# Lab Notebook: A Nanobody Against the Iron-Transport Protein FeoA

## The starting interface

The target was FeoA, a Fe2+ transport system protein from Azospirillaceae; the sequence used may be one domain of it. FeoA is a small protein that works alongside the membrane transporter FeoB in bacterial iron uptake.

Target sequence: MKLSTLRRGQQARIHQINASDSLTRKLLEMGLEEGMDVTLLHEGPIARDPIAIRIAGDRVIALRRRDADAIHLSPLS

The binder was a nanobody, a single antibody domain that reaches its target mainly through three loops, CDR1, CDR2 and CDR3.

Starting design: EVQLVESGGGLVQPGGSLRLSCAASGYTSSIYMMGWYRQAPGKGREFVAAIFIDGGTDYADSVKGRFTISRDNSKNTVYLQMNSLRAEDTAVYYCAAILRENLGNLYWGQGTQVTVSS

Backbone model:
């Protein structure tokens, strides 16, 4: 499943980032890495954009849904 | 271009309360999230609480039930009400913001010291 489809309060693990080199660099600079657990915290009021996630249990970041489309998740259990 | 200024830190005994304030100025109309992080000596900076543009909130597990984040009517000032304080809450508390035009970055205040000691 993609990060852009995660529902509020749902948790999953980043399995793979399938992005151009420039988007991959952007995501790594924001602290997103394969193997991290993520939780969806918030969706913006217009078009459910942007989204806010908590990563590694401890840090909140936001991104556009179009960038979240590049992040593939696996279930935790 | 947002500036964040914290206030309200100080020395308090265990079990006591403090209220922190963070005033935002500059490009405040684009704020998506405001929140609080803290850093104890020798440790990394950790998430405490956040409030989002629509009023939704989130808290670290270690502070749930003791801390409350809120925002004034202008939406440019956020507060952290800290109750039932413990020695483990001793840290520099930093205000943080996410702006819509720069979603991948946190903007930081200068910090305010909270010390919980008998």
């Amino acid at each position: 499943m993609k990060l852009s489809t995660l529902r509020r309060g749902q948790q999953a693990r980043i399995h793979q980032i399938n992005a151009s080199d420039s988007l991959t660099r952007k995501l790594l600079e924001m602290g997103l890495e394969e193997g991290m657990d993520v939780t969806l915290l918030h969706e913006g009021p217009i078009a459910r954009d942007p989204i806010a996630i908590r990563i590694a249990g401890d840090r909140v970041i936001a991104l556009r849904r179009r960038d979240a489309d590049a992040i593939h998740l696996s279930p935790l259990s | 271009e947002v500036q964040l200024v914290e206030s309200g830190g100080g020395l308090v005994q265990p079990g006591g309360s403090l209220r922190l304030s963070c005033a935002a100025s500059g490009y405040t109309s684009s704020i998506y999230m405001m929140g609080w992080y803290r850093q104890a000596p020798g440790k990394g900076r950790e998430f405490v609480a956040a409030i989002f543009i629509d009023g939704g909130t989130d808290y670290a597990d270690s502070v749930k039930g003791r801390f409350t984040i809120s925002r004034d009517n202008s939406k440019n000032t956020v507060y952290l009400q800290m109750n039932s304080l413990r020695a483990e809450d001793t840290a520099v508390y930093y205000c943080a913001a996410i702006l819509r035009e720069n979603l991948g970055n946190l903007y930081w205040g200068q910090g305010t010291q909270v010390t919980v000691s008998s």

Residues are numbered straight along each chain, not by an antibody scheme. Every structure and every change in binding described here was predicted by a computer model; none was observed in an experiment.

In the starting model, the nanobody lay against strands of the target and the loops beside them. From CDR1, Y32 hydrogen-bonded to the target's H42 and rested on H42, P50, A52 and A62, while M33 sat on V60. In CDR2, F52 covered the target's L41, H42 and A52, I53 met P45, and D54 hydrogen-bonded to H42. Farther along, the binder's D58 touched L41 and formed a salt bridge with the target's R54, and the backbone of Y59 hydrogen-bonded to R54.

CDR3 supplied I98, against I61 and A62, and L103, against P50, A62, L63 and R64. The backbone of R100 hydrogen-bonded to R64. The framework helped too: the side chain of Y37 hydrogen-bonded to the backbone of V60, and F47 paired backbone to backbone with the target's D58 while its ring lay on R54, D58 and V60.

Each trial altered the template, meaning the best design so far. Changes were carried forward only when predicted binding came out stronger than the template's.

## CDR2 and its CDR1 neighbors

Trial 1 made the change F52->L. In the template, F52 lay on the target's L41, H42 and A52. Predicted binding was weaker, so F52 stayed. The binder shifted in the model, and L52 held no lasting contact with the target. Y32 came away from A52, and the backbone hydrogen bonds from F47 to D58 and from Y59 to R54 disappeared. Leucine is hydrophobic but lacks the broad, flat ring, which may be why it could not cover the same patch.

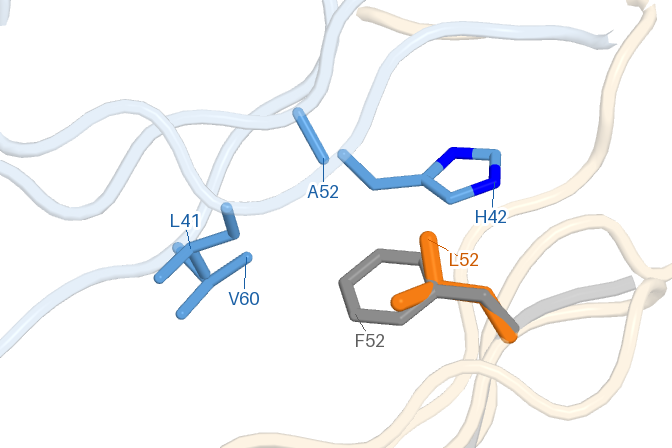
F52->L with the target's L41, H42, A52 and V60; the old side chain is gray, the new one orange and the target's residues blue. Only one of the repeated predictions is pictured each time, with dashes for its possible hydrogen bonds; the text counts only contacts that most of the models share.

Trial 2 paired M33->L with F52->S. M33 had rested on V60, and F52 on L41, H42 and A52. The modelled interaction got weaker, and neither change was kept. In a shifted pose, L33 met P45 instead, S52 only grazed P45 and I46, and Y32 lost H42 and A52. New contacts from G104 to A62 and from L106 to V60 did not make up the difference. Serine is small and polar, so it probably replaced little of the ring's hydrophobic surface, though the trial cannot divide the loss between the two positions.

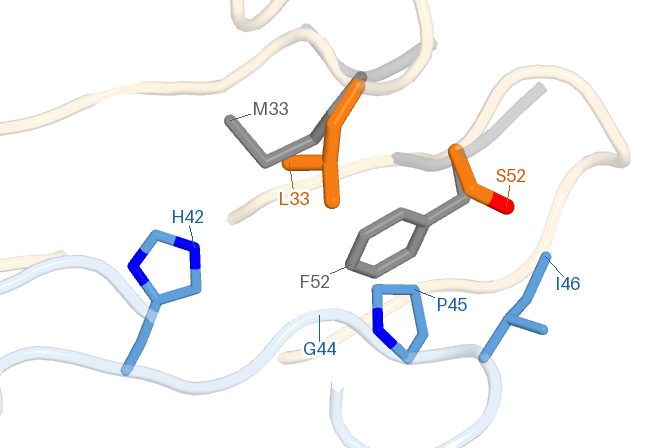
M33->L and F52->S with the target's H42, G44, P45 and I46; the old binder is laid onto the new pose.

Trial 3 tested D54->E. D54 hydrogen-bonded to the target's H42 and lay against it. The model predicted a loss, and D54 was retained. The binder settled in a different pose, with E54 against P45 and no longer on H42. Glutamate keeps the negative charge but is longer, and that extra length may have suited this spot less well.

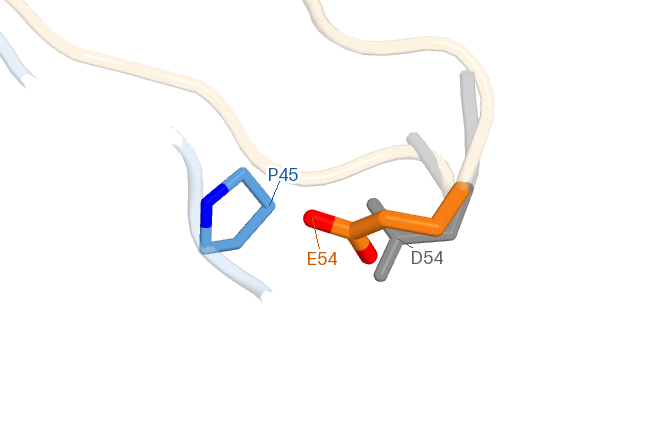
D54->E with the target's P45; the old binder is laid onto the new pose.

## The far end of CDR3

Trial 4 made the change L103->H, at a residue that touched the target's P50, A62, L63 and R64. Predicted affinity was lower, and the template kept L103. The model could not place H103 reliably, so its contacts are unknown. Histidine is more polar than leucine, which may have cost it hydrophobic contact here.

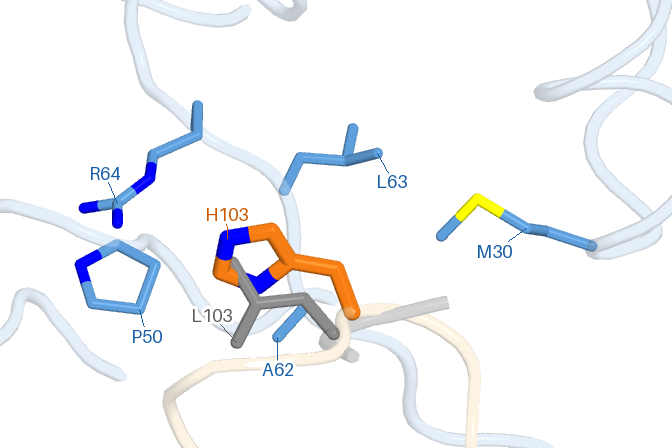
L103->H with the target's M30, P50, A62, L63 and R64.

Trial 5 took the same leucine and made it aromatic, L103->F. Predicted binding was again weaker, and the change was dropped. F103 still lay on P50, A62 and R64, and its backbone paired with that of A62, but contact with L63 was gone. The pose shifted, and the backbone hydrogen bonds from F47 to D58 and from R100 to R64 were lost. The bulkier ring perhaps fitted poorly in the space leucine had used.

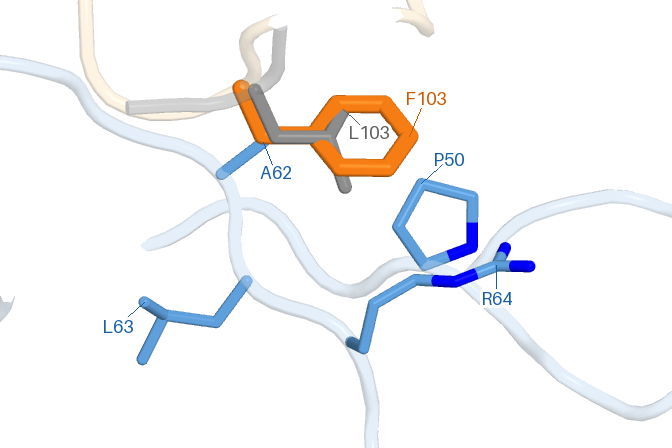
L103->F with the target's P50, A62, L63 and R64.

Trial 6 was G104->R. The glycine only brushed the target's M30. The result was a large predicted loss, and G104 stayed. No dependable position emerged for R104. Glycine has no side chain, so a long, charged one may simply have lacked room.

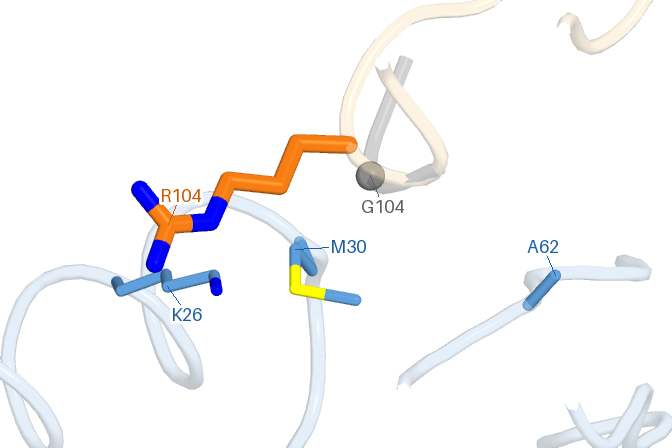
G104->R with the target's K26, M30 and A62; the variant is laid onto the earlier design's pose.

## The edge of CDR2 and the base of CDR3

Trial 7 combined D58->A with N105->D. The binder's D58 touched L41 and held the salt bridge to R54; N105 had no lasting contact. Predicted binding was stronger, and both changes entered the template. A58 still touched L41, and D105, like N105, made no steady contact. D54 now also met P45, while F52 lost L41 and the backbone of Y59 lost its hydrogen bond to R54. With a salt bridge gone and little gained, the contacts do not explain the improvement, nor do they show which change mattered.

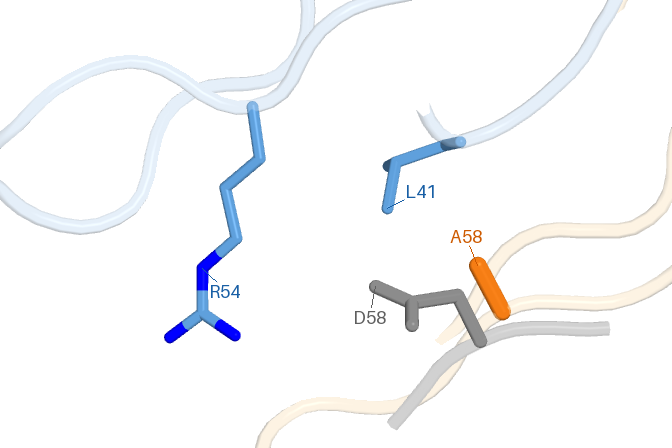
D58->A with the target's L41 and R54.

Trial 8 returned to CDR2 with F52->R. In this template, F52 rested on H42 and A52. The modelled interaction became much weaker, and F52 was kept. R52 had no position the model could settle on. A charged side chain is a poor substitute for a ring resting on the small, hydrophobic A52, which may account for the loss.

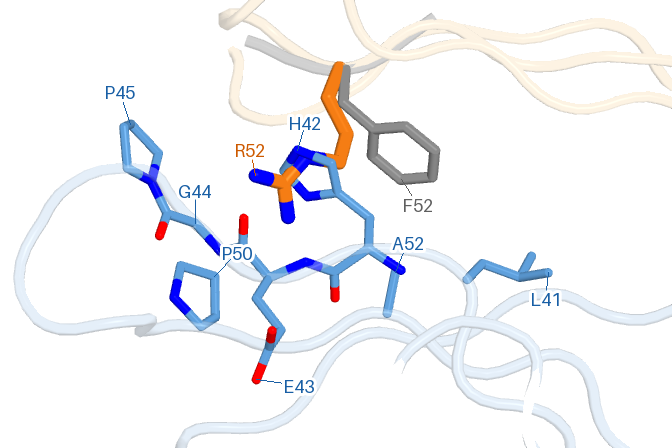
F52->R with the target's L41, H42, E43, G44, P45, P50 and A52; the variant is laid onto the earlier design's pose.

Trial 9 kept an aromatic side chain there but enlarged it, F52->W. The phenylalanine's contacts were again H42 and A52. Predicted affinity was far lower, and the template did not change. W52 actually touched L41, H42 and A52, but Y32 lost A52 and I53 lost P45. The larger ring system may have crowded its neighbors.

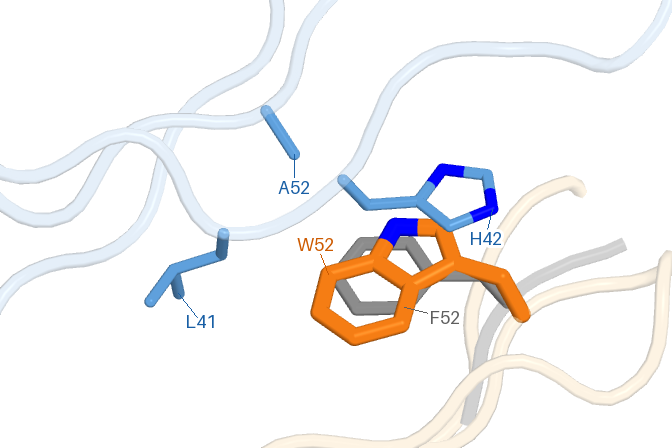
F52->W with the target's L41, H42 and A52.

Trial 10 made the change F52->K, replacing the same ring on H42 and A52. There was a large predicted loss, and the lysine was not carried forward. Its position was too uncertain to name any contacts. As with arginine, a positive charge probably suits this partly hydrophobic patch badly.

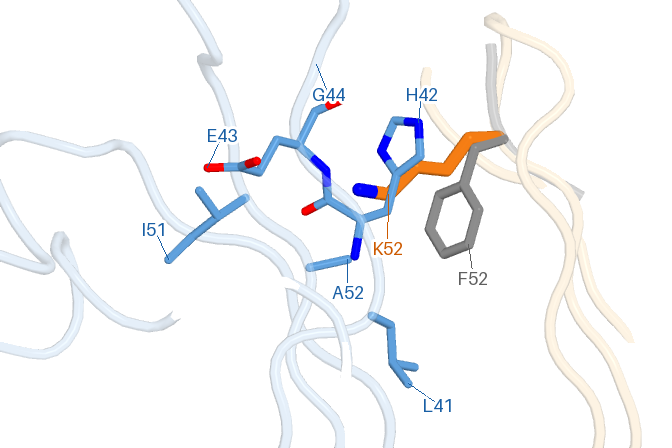
F52->K with the target's L41, H42, E43, G44, I51 and A52; the variant is laid onto the earlier design's pose.

## CDR3 beside P50 and R64

Trial 11 was R100->L. In the current template, R100 made only slight contact with the target's I46 and R64. Predicted binding was stronger, so L100 joined A58 and D105 in the template. L100 lay on P50, and its backbone hydrogen-bonded to R64. A hydrophobic side chain plausibly suits P50 better than a charged one.

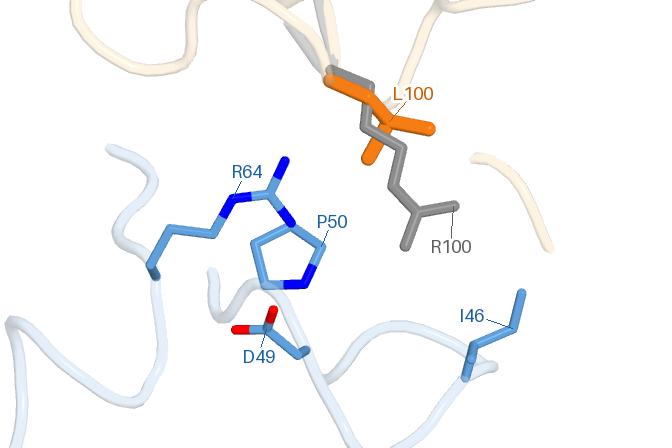
R100->L with the target's I46, D49, P50 and R64.

## Paired changes across the loops

Trial 12 joined Y32->R to F52->N. Y32 hydrogen-bonded to H42 and covered H42, P50, A52 and A62; F52 lay on H42 and A52. The model predicted a large loss, and both aromatics stayed. Neither new side chain could be placed with confidence. Two rings had given way to polar groups, which probably cost hydrophobic cover, but the share due to each is unknown.

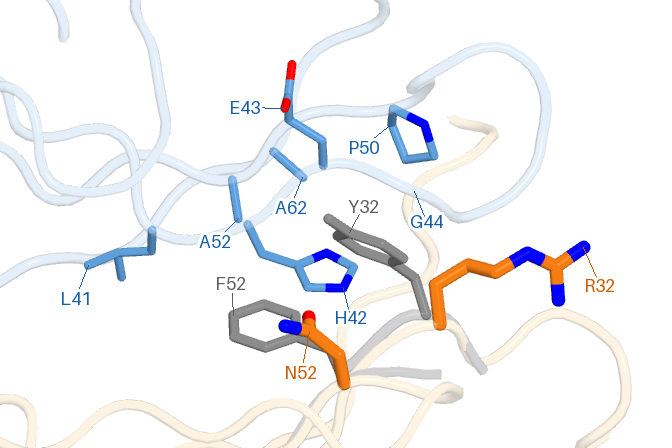
Y32->R and F52->N with the target's L41, H42, E43, G44, P50, A52 and A62; the variant is laid onto the earlier design's pose.

Trial 13 combined T57->V with L103->Y. T57 just touched the target's R8, while L103 covered P50, A62, L63 and R64. Predicted binding was much weaker, and the template stood. V57 had no lasting contact. Y103 kept A62 and R64 and added a hydrogen bond to R64, but lost P50 and L63. D54 also left P45, and the backbone hydrogen bond from L100 to R64 broke. The new hydrogen bond apparently did not repay the lost contacts, though the changes were not tested separately.

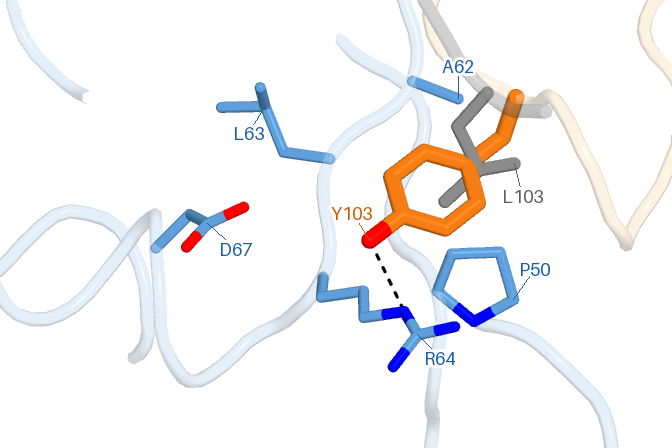
L103->Y with the target's P50, A62, L63, R64 and D67.

Trial 14 brought together F52->L and L100->N. F52 rested on H42 and A52; L100 lay on P50, with its backbone hydrogen-bonded to R64. Predicted affinity fell sharply, and neither change was kept. The pose shifted, L52 touched only H42, and N100 barely met R64. Both positions lost hydrophobic contact, a likely but undivided cause.

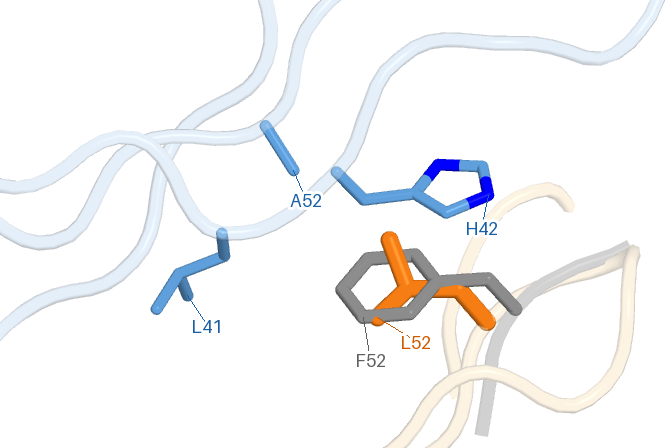
F52->L with the target's L41, H42 and A52.

Trial 15 paired L100->E with L103->F. L100 touched P50 and hydrogen-bonded to R64 through its backbone; L103 reached P50, A62, L63 and R64. The modelled interaction was far weaker, and the two leucines remained. E100 had no steady contact, and F103 kept P50, A62 and R64 but not L63. I98 gained V60, while F47 lost its backbone pairing with the target's D58. A charged group in place of leucine beside P50 may have contributed, but the trial does not isolate it.

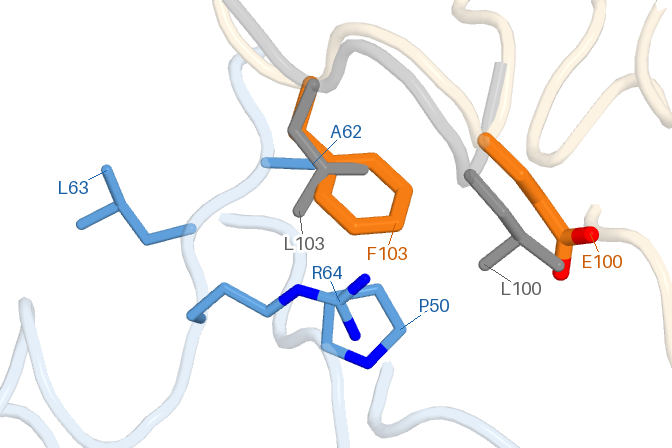
L100->E and L103->F with the target's P50, A62, L63 and R64.

## CDR1 at M34

Trial 16 was M34->R, at a CDR1 residue with no lasting contact with the target. Predicted binding was essentially unchanged, and the template kept M34. R34 made no steady contact either, which fits the flat result.

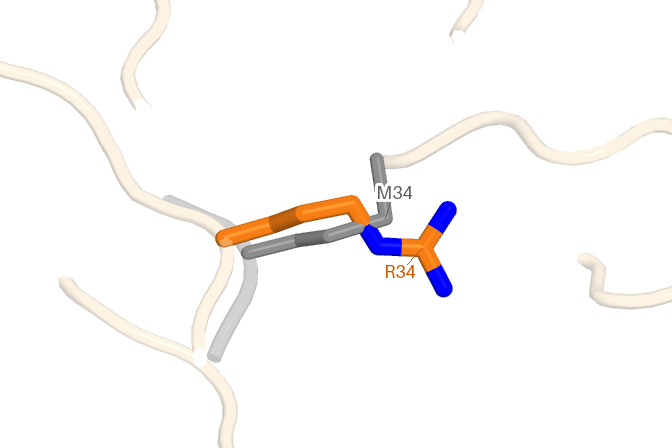
M34->R, with no target residue close enough to be drawn.

## D54 and L100, facing H42 and P50

Trial 17 combined D54->E with L100->V. D54 hydrogen-bonded to H42 and touched both H42 and P45; L100 lay on P50 and bonded to R64 through its backbone. A predicted loss followed, and the template was unchanged. E54 kept H42 but lost P45, while V100 kept the backbone hydrogen bond but lost P50. Valine is shorter than leucine, which may explain the missing P50 contact.

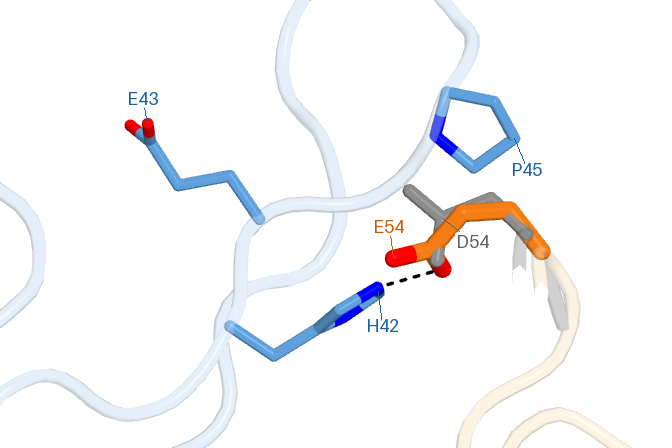
D54->E with the target's H42, E43 and P45.

Trial 18 made L100->P together with D105->N. L100 had the same contacts with P50 and R64, and D105 had none that lasted. Predicted binding was weaker, and both template residues stayed. P100 kept the backbone hydrogen bond to R64 but not P50, L103 lost L63, and N105 touched nothing steadily. Proline's smaller, more rigid side chain may have covered less of the surface, but the part played by position 105 is unresolved.

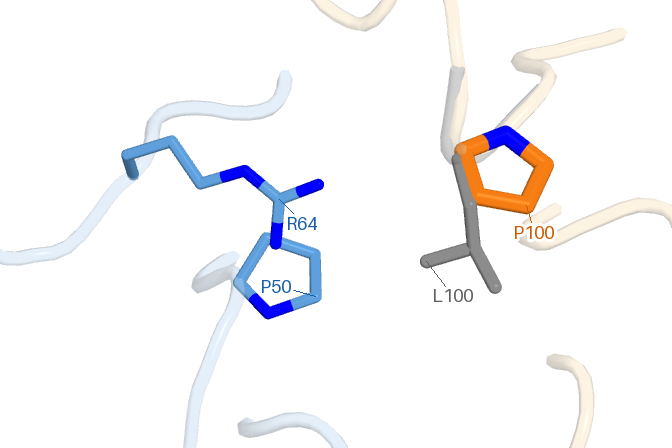
L100->P with the target's P50 and R64.

Trial 19 tested D54->H, again replacing the aspartate that met H42 and P45. The model gave lower predicted affinity, and D54 remained. H54 touched P45 but lost H42; F52 regained L41, and I53 let go of P45. Histidine lacks aspartate's negative charge, which may have made it a poorer partner for H42.

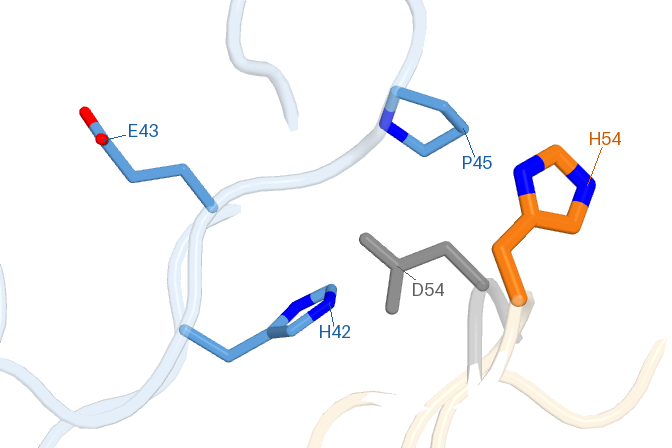
D54->H with the target's H42, E43 and P45.

## The final complex

The best design was the template set in trial 11. It differs from the start by D58->A, R100->L and N105->D, and its predicted binding is far stronger than the starting design's. The model is only moderately confident in this interface.

Final design: EVQLVESGGGLVQPGGSLRLSCAASGYTSSIYMMGWYRQAPGKGREFVAAIFIDGGTAYADSVKGRFTISRDNSKNTVYLQMNSLRAEDTAVYYCAAILLENLGDLYWGQGTQVTVSS

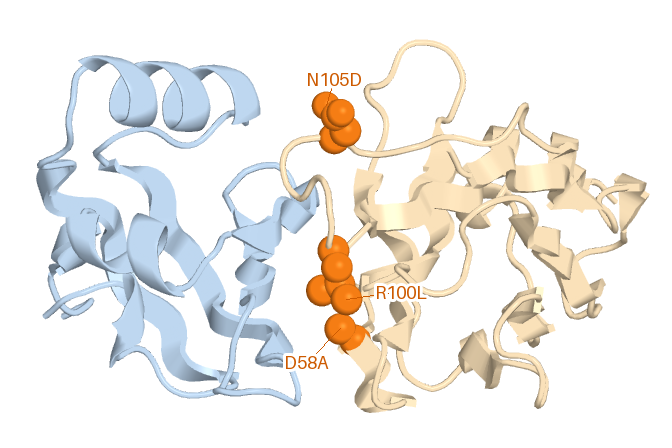
The whole final complex, with the target pale blue, the binder pale orange and the side chains that differ from the start shown as orange spheres.

## What this target wants from a binder

The predictions favor a mostly hydrophobic and aromatic surface, with a few well-placed polar contacts. Position 52 is the clearest case. Phenylalanine, resting on the target's H42 and A52, outranked every replacement, whether smaller, charged or larger. Tryptophan shows that touching the same residues is not enough if neighboring contacts suffer.

Position 103 favors leucine, which reaches P50, A62, L63 and R64 together. Histidine and phenylalanine were each predicted to be worse on their own, and tyrosine did badly alongside a second change. Position 100 favors leucine over arginine, apparently for its contact with P50. Valine and proline lost that contact, and asparagine and glutamate also fared poorly, but all four were tested with other changes, so those comparisons are less certain.

At position 54, a short acidic side chain facing H42 is favored: glutamate and histidine were each worse alone. Y32 covers much of the same surface and looks worth keeping, though its only replacement was tested with a change at F52. Position 104 favors glycine over arginine, the one alternative tried.

The salt bridge from the binder's D58 to R54 appears dispensable, since alanine there was part of an improvement. How much of that gain belongs to A58 and how much to D105 remains open. M34, away from the contacts, tolerated arginine without a predicted gain. For this target, the predictions advise against placing positive charge at position 52, adding bulk at 104, or giving up the leucine contacts around P50 for polar groups.